A binder for this site on a VOC domain-containing protein from Paenibacillus had to accommodate mixed chemistry: strands bearing aliphatic and aromatic side chains among polar ones, bordered by loops carrying both positive and negative charges. The binder was a nanobody, numbered here sequentially along its chain, as is the target. All structures and binding outcomes were computed, and none was measured.

Target sequence: MTGAKHGEIARRSGELKEPRLVIRVDDVEGMIERIMQSGGKIIKQRTEIAEIGMVYASFEDTEGNIVNIVGDM

Starting nanobody: QVQLVESGGGLVQAGGSLRLSCAASGRTSSLATMGWFRQAPGKERESVAAIYLSDGDTHYADSVKGRFTISRDNSKNTVYLQMNSLKPEDTAVYYCAAAPLEVVNEPELYAYWGQGTQVTVSS

Co-folded model of the target and the binder:
């Protein structure tokens, strides 16, 4: 499966607030490991959302953006 | 472990206003987003507005920008949707929803939903 597409560079912040990115992945734990190995900062550790059968984590990319990664439990 | 209860729906003439409320109870500390969706007969459910509970940032569907405002009380347990300049096309069942992560238009990631409140805008 191809990974999630990277978003295009958004318009200047400050005049238009963009929603935080949500990236769907097959393996949230594996993605967390790759992010940490690449120097990303995990903001929210793997968290289960049992009511909907999903897991998510959040990280801060090297530009300071908060990004959510989600996957099936 | 979170319950959402909407109120404030009703019948209003075009050009009028309504204010919807959504009270959250239970383990609300896990919530990161509260928002409003709506569904008109024969149409797909659509995002209307969302607010991130950490910083108060708001997001709106294009069709309601300038007319609707989402806000929250100091406790972050209640959110409101102020709907001004209502049009017949705003007629729908409005649902409050909440998610444990910051999302806007990803309905499958909203873990908690209210039962909905009818808004009917007559011409």
């Amino acid at each position: 499966m191809t990974g999630a597409k990277h978003g295009e560079i958004a318009r200047r912040s400050g005049e238009l607030k963009e929603p935080r990115l949500v990236i769907r992945v097959d393996d949230v734990e594996g993605m967390i490991e790759r992010i940490m190995q690449s120097g990303g900062k995990i903001i929210k550790q793997r968290t289960e959302i049992a009511e909907i059968g999903m897991v998510y984590a959040s990280f801060e990319d090297t530009e300071g953006n908060i990004v959510n990664i989600v996957g099936d439990m | 472990q979170v319950q959402l209860v909407e109120s404030g729906g009703g019948l209003v003439q075009a050009g009028g206003s309504l204010r919807l409320s959504c009270a959250a109870s239970g383990r609300t500390s896990s919530l990161a987003t509260m928002g409003w969706f709506r569904q008109a007969p024969g149409k797909e459910r659509e995002s209307v507005a969302a607010i991130y509970l950490s910083d108060g940032d708001t997001h709106y569907a294009d069709s309601v920008k300038g007319r609707f405002t989402i806000s929250r009380d100091n406790s972050k347990n209640t959110v409101y949707l102020q709907m001004n300049s209502l049009k017949p096309e705003d007629t729908a069942v409005y649902y409050c929803a909440a998610a444990p992560l910051e999302v806007v238009n990803e309905p499958e990631l909203y873990a908690y939903w209210g039962q909905g409140t009818q808004v009917t805008v007559s011409s």

The nanobody's CDR2 lay against the target loop from Lys17 to Arg20, while CDR3 reached across the strands. Every change was made to the nanobody, and each design was built on and compared with the incumbent, the best design up to that point.

## Design 1

Following the change of glutamate 102 to leucine, the complex showed severely impaired predicted binding. In CDR3, Glu102 had formed a salt bridge with the target's Arg20 and a backbone hydrogen bond with its Asn68. Leucine cannot pair with a charge, which may explain why no reliable pose emerged.

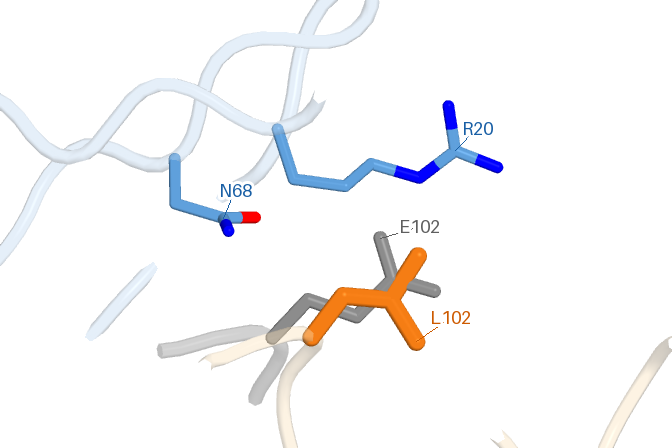
Glutamate 102 to leucine near the target's Arg20 and Asn68, with the old side chain gray, the new one orange and target residues blue. Only one of the repeated predictions is pictured each time, with dashes for its possible hydrogen bonds; the discussion ignores those that don't recur across predictions.

## Design 2

Proline 100 to valine left the modelled hold on the target tighter, and this design became the incumbent. In CDR3, valine kept the packing against the target's Ile49 and the backbone hydrogen bond to its Tyr56. Packing on Tyr56 disappeared, as did the salt bridge from the binder's Glu106 to the target's Arg24. These contacts did not explain the gain, though removing proline's ring may have relaxed the loop.

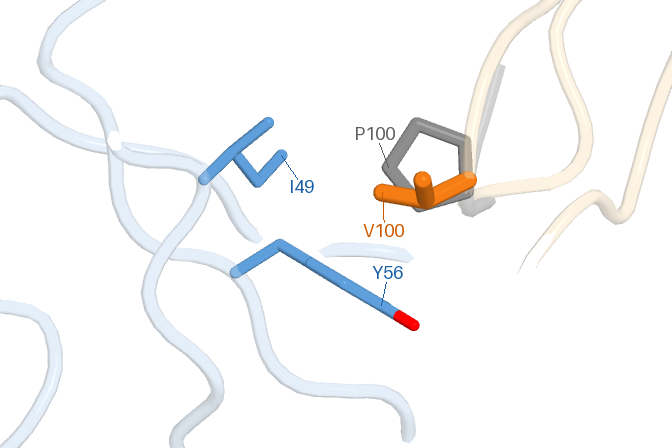
Proline 100 to valine beside the target's Ile49 and Tyr56.

## Design 3

With tyrosine 52 changed to leucine and leucine 101 to tryptophan, predicted affinity worsened sharply. Tyr52 in CDR2 had lain against the target's Arg20 and hydrogen-bonded to its backbone, while Leu101 in CDR3 had rested on the target's Tyr56 and Asn68. The variant could not be placed reliably; the missing hydroxyl, the bulky indole or both could have been responsible.

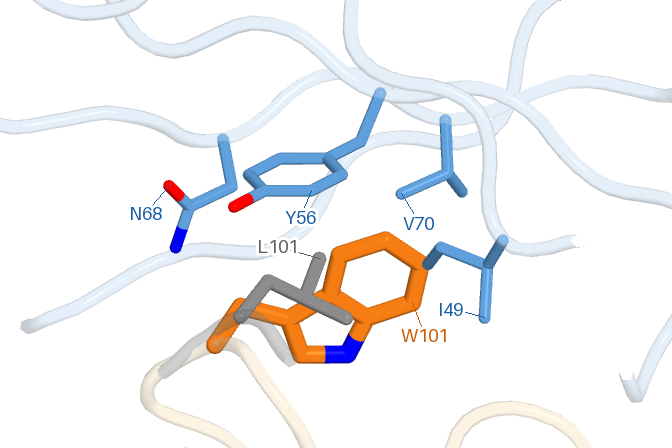
Leucine 101 to tryptophan among the target's Ile49, Tyr56, Asn68 and Val70.

## Design 4

According to the model, histidine 59 to tyrosine probably did little to affinity. This CDR2 residue had touched the target's Glu18 and Pro19, and the larger ring also reached Lys17. The binder's Glu106 additionally met the target's Val22, but the wider contact brought no clear benefit, and histidine stayed.

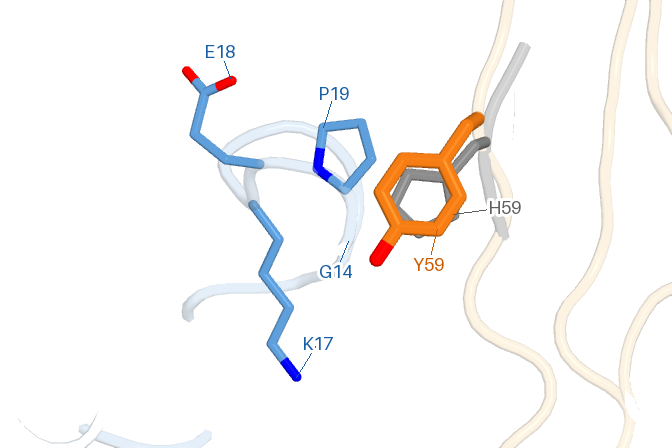
Histidine 59 to tyrosine beside the target's Gly14, Lys17, Glu18 and Pro19.

## Design 5

Against the incumbent, the design changing leucine 101 to asparagine and tyrosine 112 to leucine was predicted to bind far worse. It put a polar amide where leucine had met the target's Tyr56 and Asn68, and removed the CDR3 tyrosine that had touched and hydrogen-bonded to the target's Glu51. No dependable pose resulted, and the two effects could not be separated.

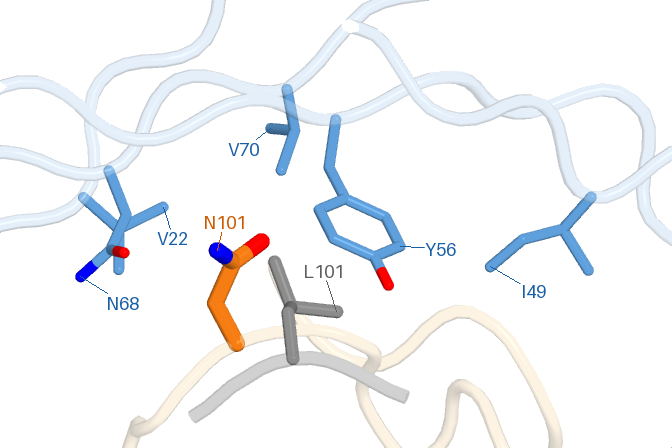
Leucine 101 to asparagine near the target's Val22, Ile49, Tyr56, Asn68 and Val70.

## Design 6

After tyrosine 52 was changed to alanine, computed binding was greatly impaired. Alanine made no persistent contact in place of tyrosine's packing and hydrogen bond at the target's Arg20. The binder's Asp57 gained a salt bridge to that arginine, but its His59 and Val104 both left the target's Pro19, suggesting that tyrosine had also positioned neighbouring contacts.

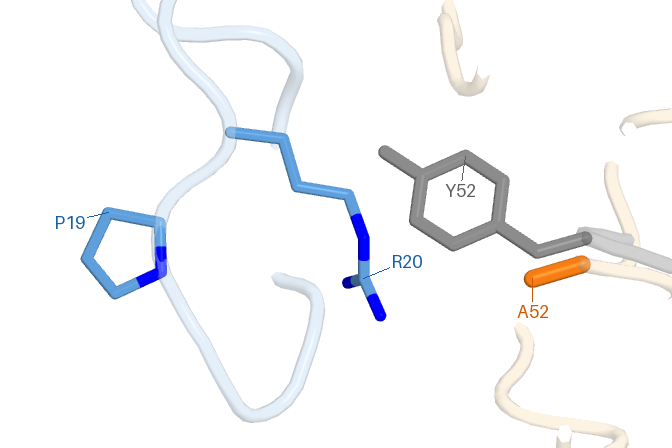
Tyrosine 52 to alanine beside the target's Pro19 and Arg20.

## Design 7

Changing leucine 109 and tyrosine 112 both to phenylalanine left the predicted hold much looser. Leu109 in CDR3 had rested on the target's Met54, and phenylalanine at 112 lacked the hydroxyl for bonding to the target's Glu51. The pose became uncertain, and neither change could be singled out.

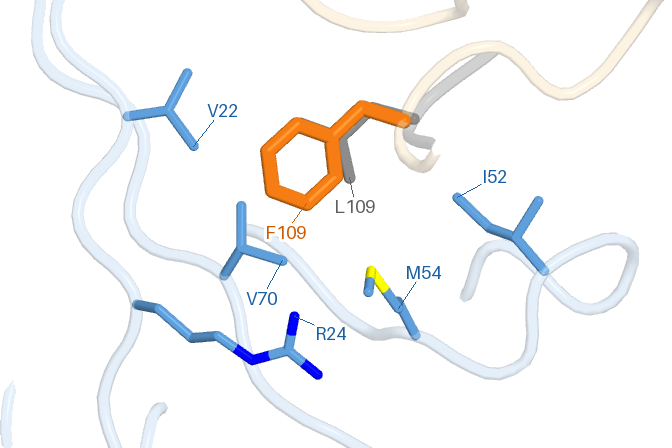
Leucine 109 to phenylalanine near the target's Val22, Arg24, Ile52, Met54 and Val70.

## Design 8

For histidine 59 to phenylalanine, predicted affinity improved, and the change was carried forward with Val100. The ring added the target's Lys17 to the contacts with Glu18 and Pro19. Tyrosine had reached the same residues without benefit, so a wholly nonpolar ring may have better suited proline and the aliphatic stems of the charged side chains.

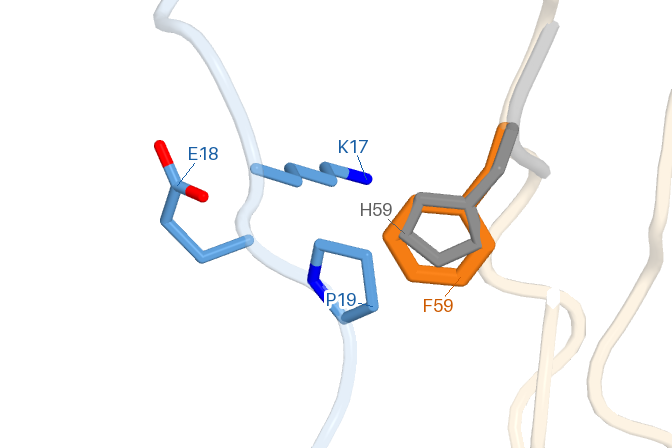
Histidine 59 to phenylalanine beside the target's Lys17, Glu18 and Pro19.

## Design 9

In the model, glutamate 102 to arginine with leucine 109 to tyrosine lowered affinity steeply, leaving no credible pose. The first change put a positive charge where glutamate had paired with the target's Arg20; the second put a large ring where leucine had met its Met54 and Val70. Repulsion and crowding were both plausible causes.

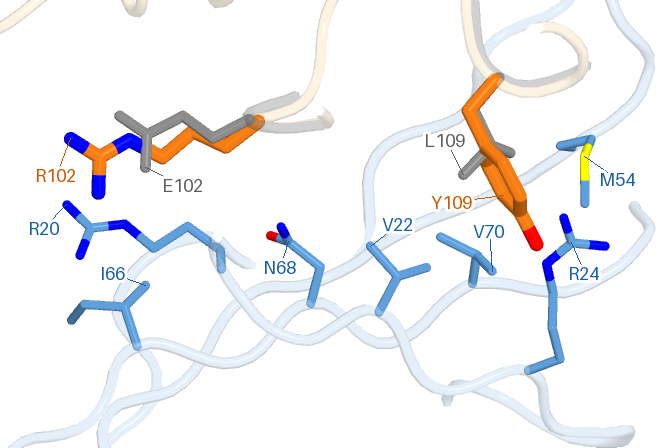
Leucine 109 to tyrosine and glutamate 102 to arginine, laid onto the earlier design's pose near the target's Arg20, Val22, Arg24, Met54, Asn68 and Val70.

## Design 10

Relative to the incumbent, leucine 109 to phenylalanine alone was expected to bind worse. The ring retained the target's Met54 and Val70 and added Val22. More contact thus did not help, perhaps because a flat, rigid ring fitted this hydrophobic patch less well than branched leucine.

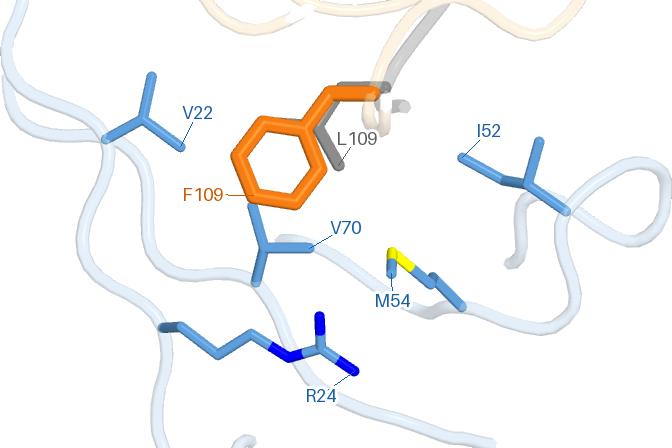
Leucine 109 to phenylalanine among the target's Val22, Arg24, Ile52, Met54 and Val70.

## Design 11

Following leucine 101 to isoleucine and leucine 109 to serine, modelled binding was heavily impaired, and the pose was unresolved. Isoleucine shifted the branch point of the side chain facing the target's Tyr56 and Asn68, while small, polar serine offered little cover for its Met54 and Val70. Either could have weakened the hydrophobic fit.

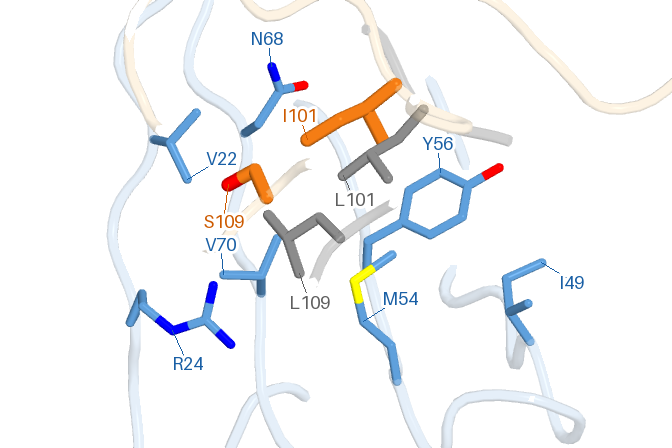
Leucine 101 to isoleucine and leucine 109 to serine near the target's Val22, Arg24, Ile49, Met54, Tyr56, Asn68 and Val70.

## Design 12

Valine 104 to tryptophan with glutamate 108 to tyrosine tightened the predicted hold, and both CDR3 changes joined the incumbent. Trp104, like valine, rested on the target's Pro19. Glu108 had only grazed the target's Arg24 and Ile52, whereas tyrosine lay against Arg24 and Met54. The binder's Leu109 exchanged the target's Met54 for Val22, and its Asp55 lost a salt bridge to the target's Arg20. Aromatic faces suit proline, arginine and methionine, but neither change was tested alone.

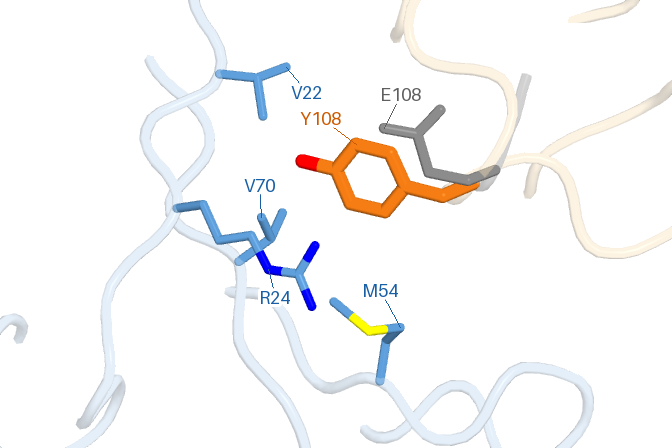
Glutamate 108 to tyrosine beside the target's Val22, Arg24, Met54 and Val70.

## Design 13

With leucine 101 changed to aspartate, computed affinity worsened drastically. Leucine had sat against the target's Tyr56 and Asn68, and the variant found no trustworthy pose. A short carboxylate probably lost that nonpolar contact and would have been costly to bury.

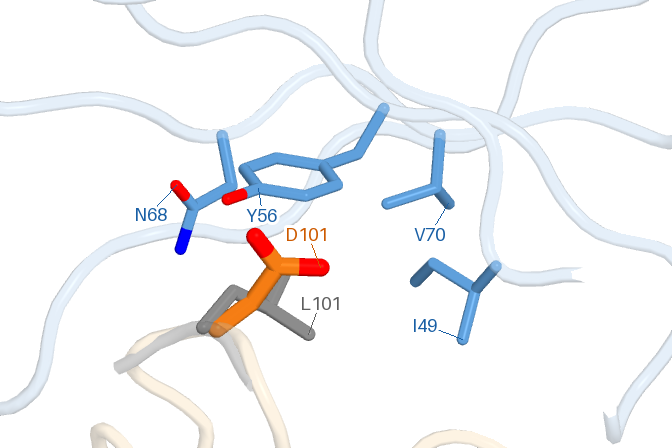
Leucine 101 to aspartate, laid onto the earlier design's pose near the target's Ile49, Tyr56, Asn68 and Val70.

## Design 14

By the model's estimate, phenylalanine 59 to valine greatly lowered affinity. Valine kept the target's Pro19 but lost Lys17 and Glu18, and the restored salt bridge from the binder's Asp55 to the target's Arg20 did not compensate. The position apparently needed a ring's reach as well as hydrophobicity.

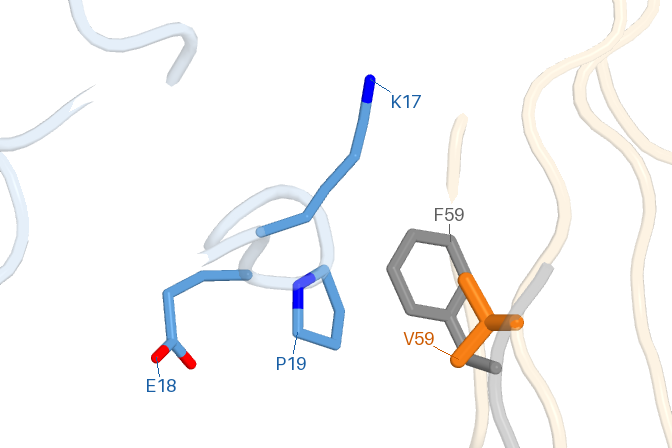
Phenylalanine 59 to valine beside the target's Lys17, Glu18 and Pro19.

## Design 15

Compared with the incumbent, glutamate 102 to glutamine with tyrosine 110 to lysine was predicted to bind far worse. The pose changed, and neutral Gln102 kept neither the salt bridge to the target's Arg20 nor the backbone hydrogen bond to its Asn68. In CDR3, Tyr110 had only brushed the target's Ile52, whereas lysine formed salt bridges with its Asp61 and Glu63, outside the original site. Either change might have driven the move.

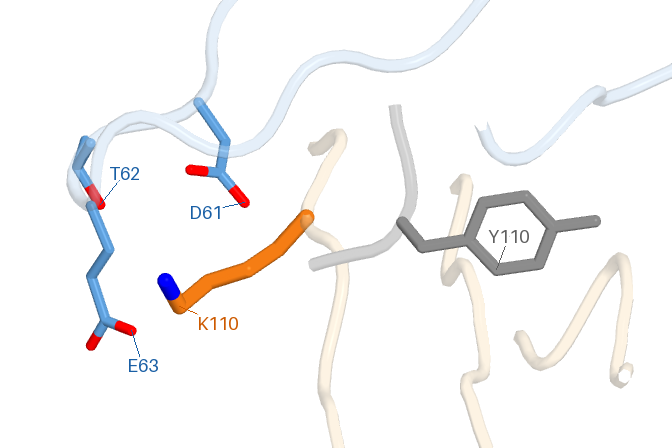
Tyrosine 110 to lysine near the target's Asp61, Thr62 and Glu63, with the old binder laid onto the new pose.

## Design 16

When leucine 109 to phenylalanine was repeated, now alongside Trp104 and Tyr108, predicted binding was severely impaired. The ring added the target's Arg24 and Met54 to leucine's contacts with Val22 and Val70, while the binder's Glu106 lost its contact with Val22. The penalty was larger than before, possibly because Tyr108 already occupied space over Arg24 and Met54.

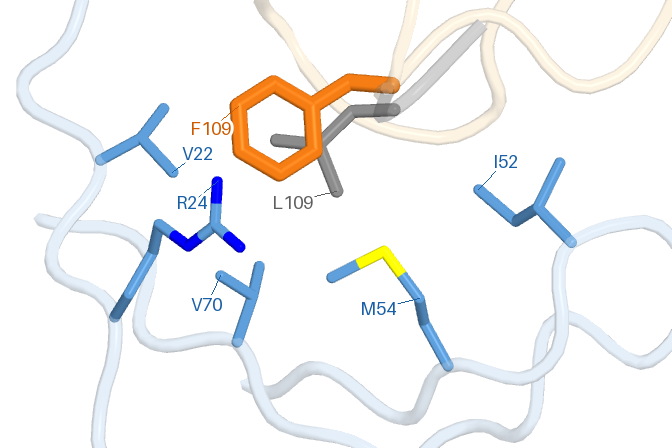
Leucine 109 to phenylalanine near the target's Val22, Arg24, Ile52, Met54 and Val70.

## The resulting nanobody

Design 12 was the best overall, combining Phe59, Val100, Trp104 and Tyr108. It was predicted to bind far better than the starting nanobody, with a confidently modelled interface.

Its sequence: QVQLVESGGGLVQAGGSLRLSCAASGRTSSLATMGWFRQAPGKERESVAAIYLSDGDTFYADSVKGRFTISRDNSKNTVYLQMNSLKPEDTAVYYCAAAVLEVWNEPYLYAYWGQGTQVTVSS

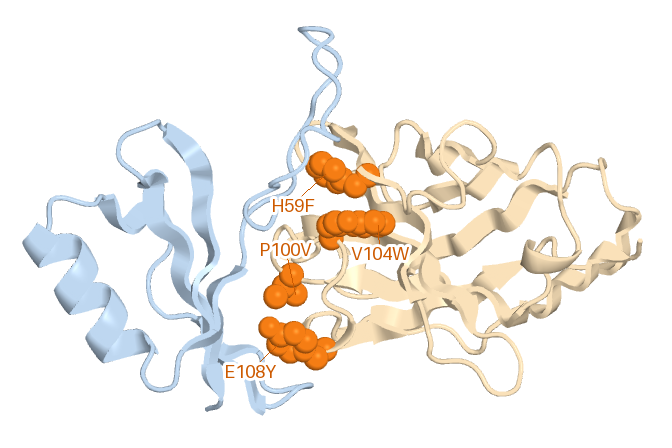
The final complex, with the target pale blue, the binder pale orange and side chains that differ from the start as orange spheres.

At the target's Arg20, the predictions favored a binder that kept Tyr52 for packing and a backbone hydrogen bond, and Glu102 for a salt bridge. Along the target's Lys17 to Pro19, they favored a nonpolar ring at binder position 59. Over the strands they favored aliphatic side chains: Val100 against the target's Ile49, Leu101 against its Tyr56 and Asn68, and Leu109 against its Val22 and Val70. The binder's Trp104 on the target's Pro19 and Tyr108 on its Arg24 and Met54 were supported only as a pair. Tyr112 kept its hydrogen bond to the target's Glu51 but was never changed alone.

The predictions argued against shrinking binder residues 52 or 59, placing a negative charge at 101, removing the one at 102, or putting a ring at 109. Peripheral salt bridges appeared expendable, and added contact seemed to help only where the side chain's shape and polarity matched the surface.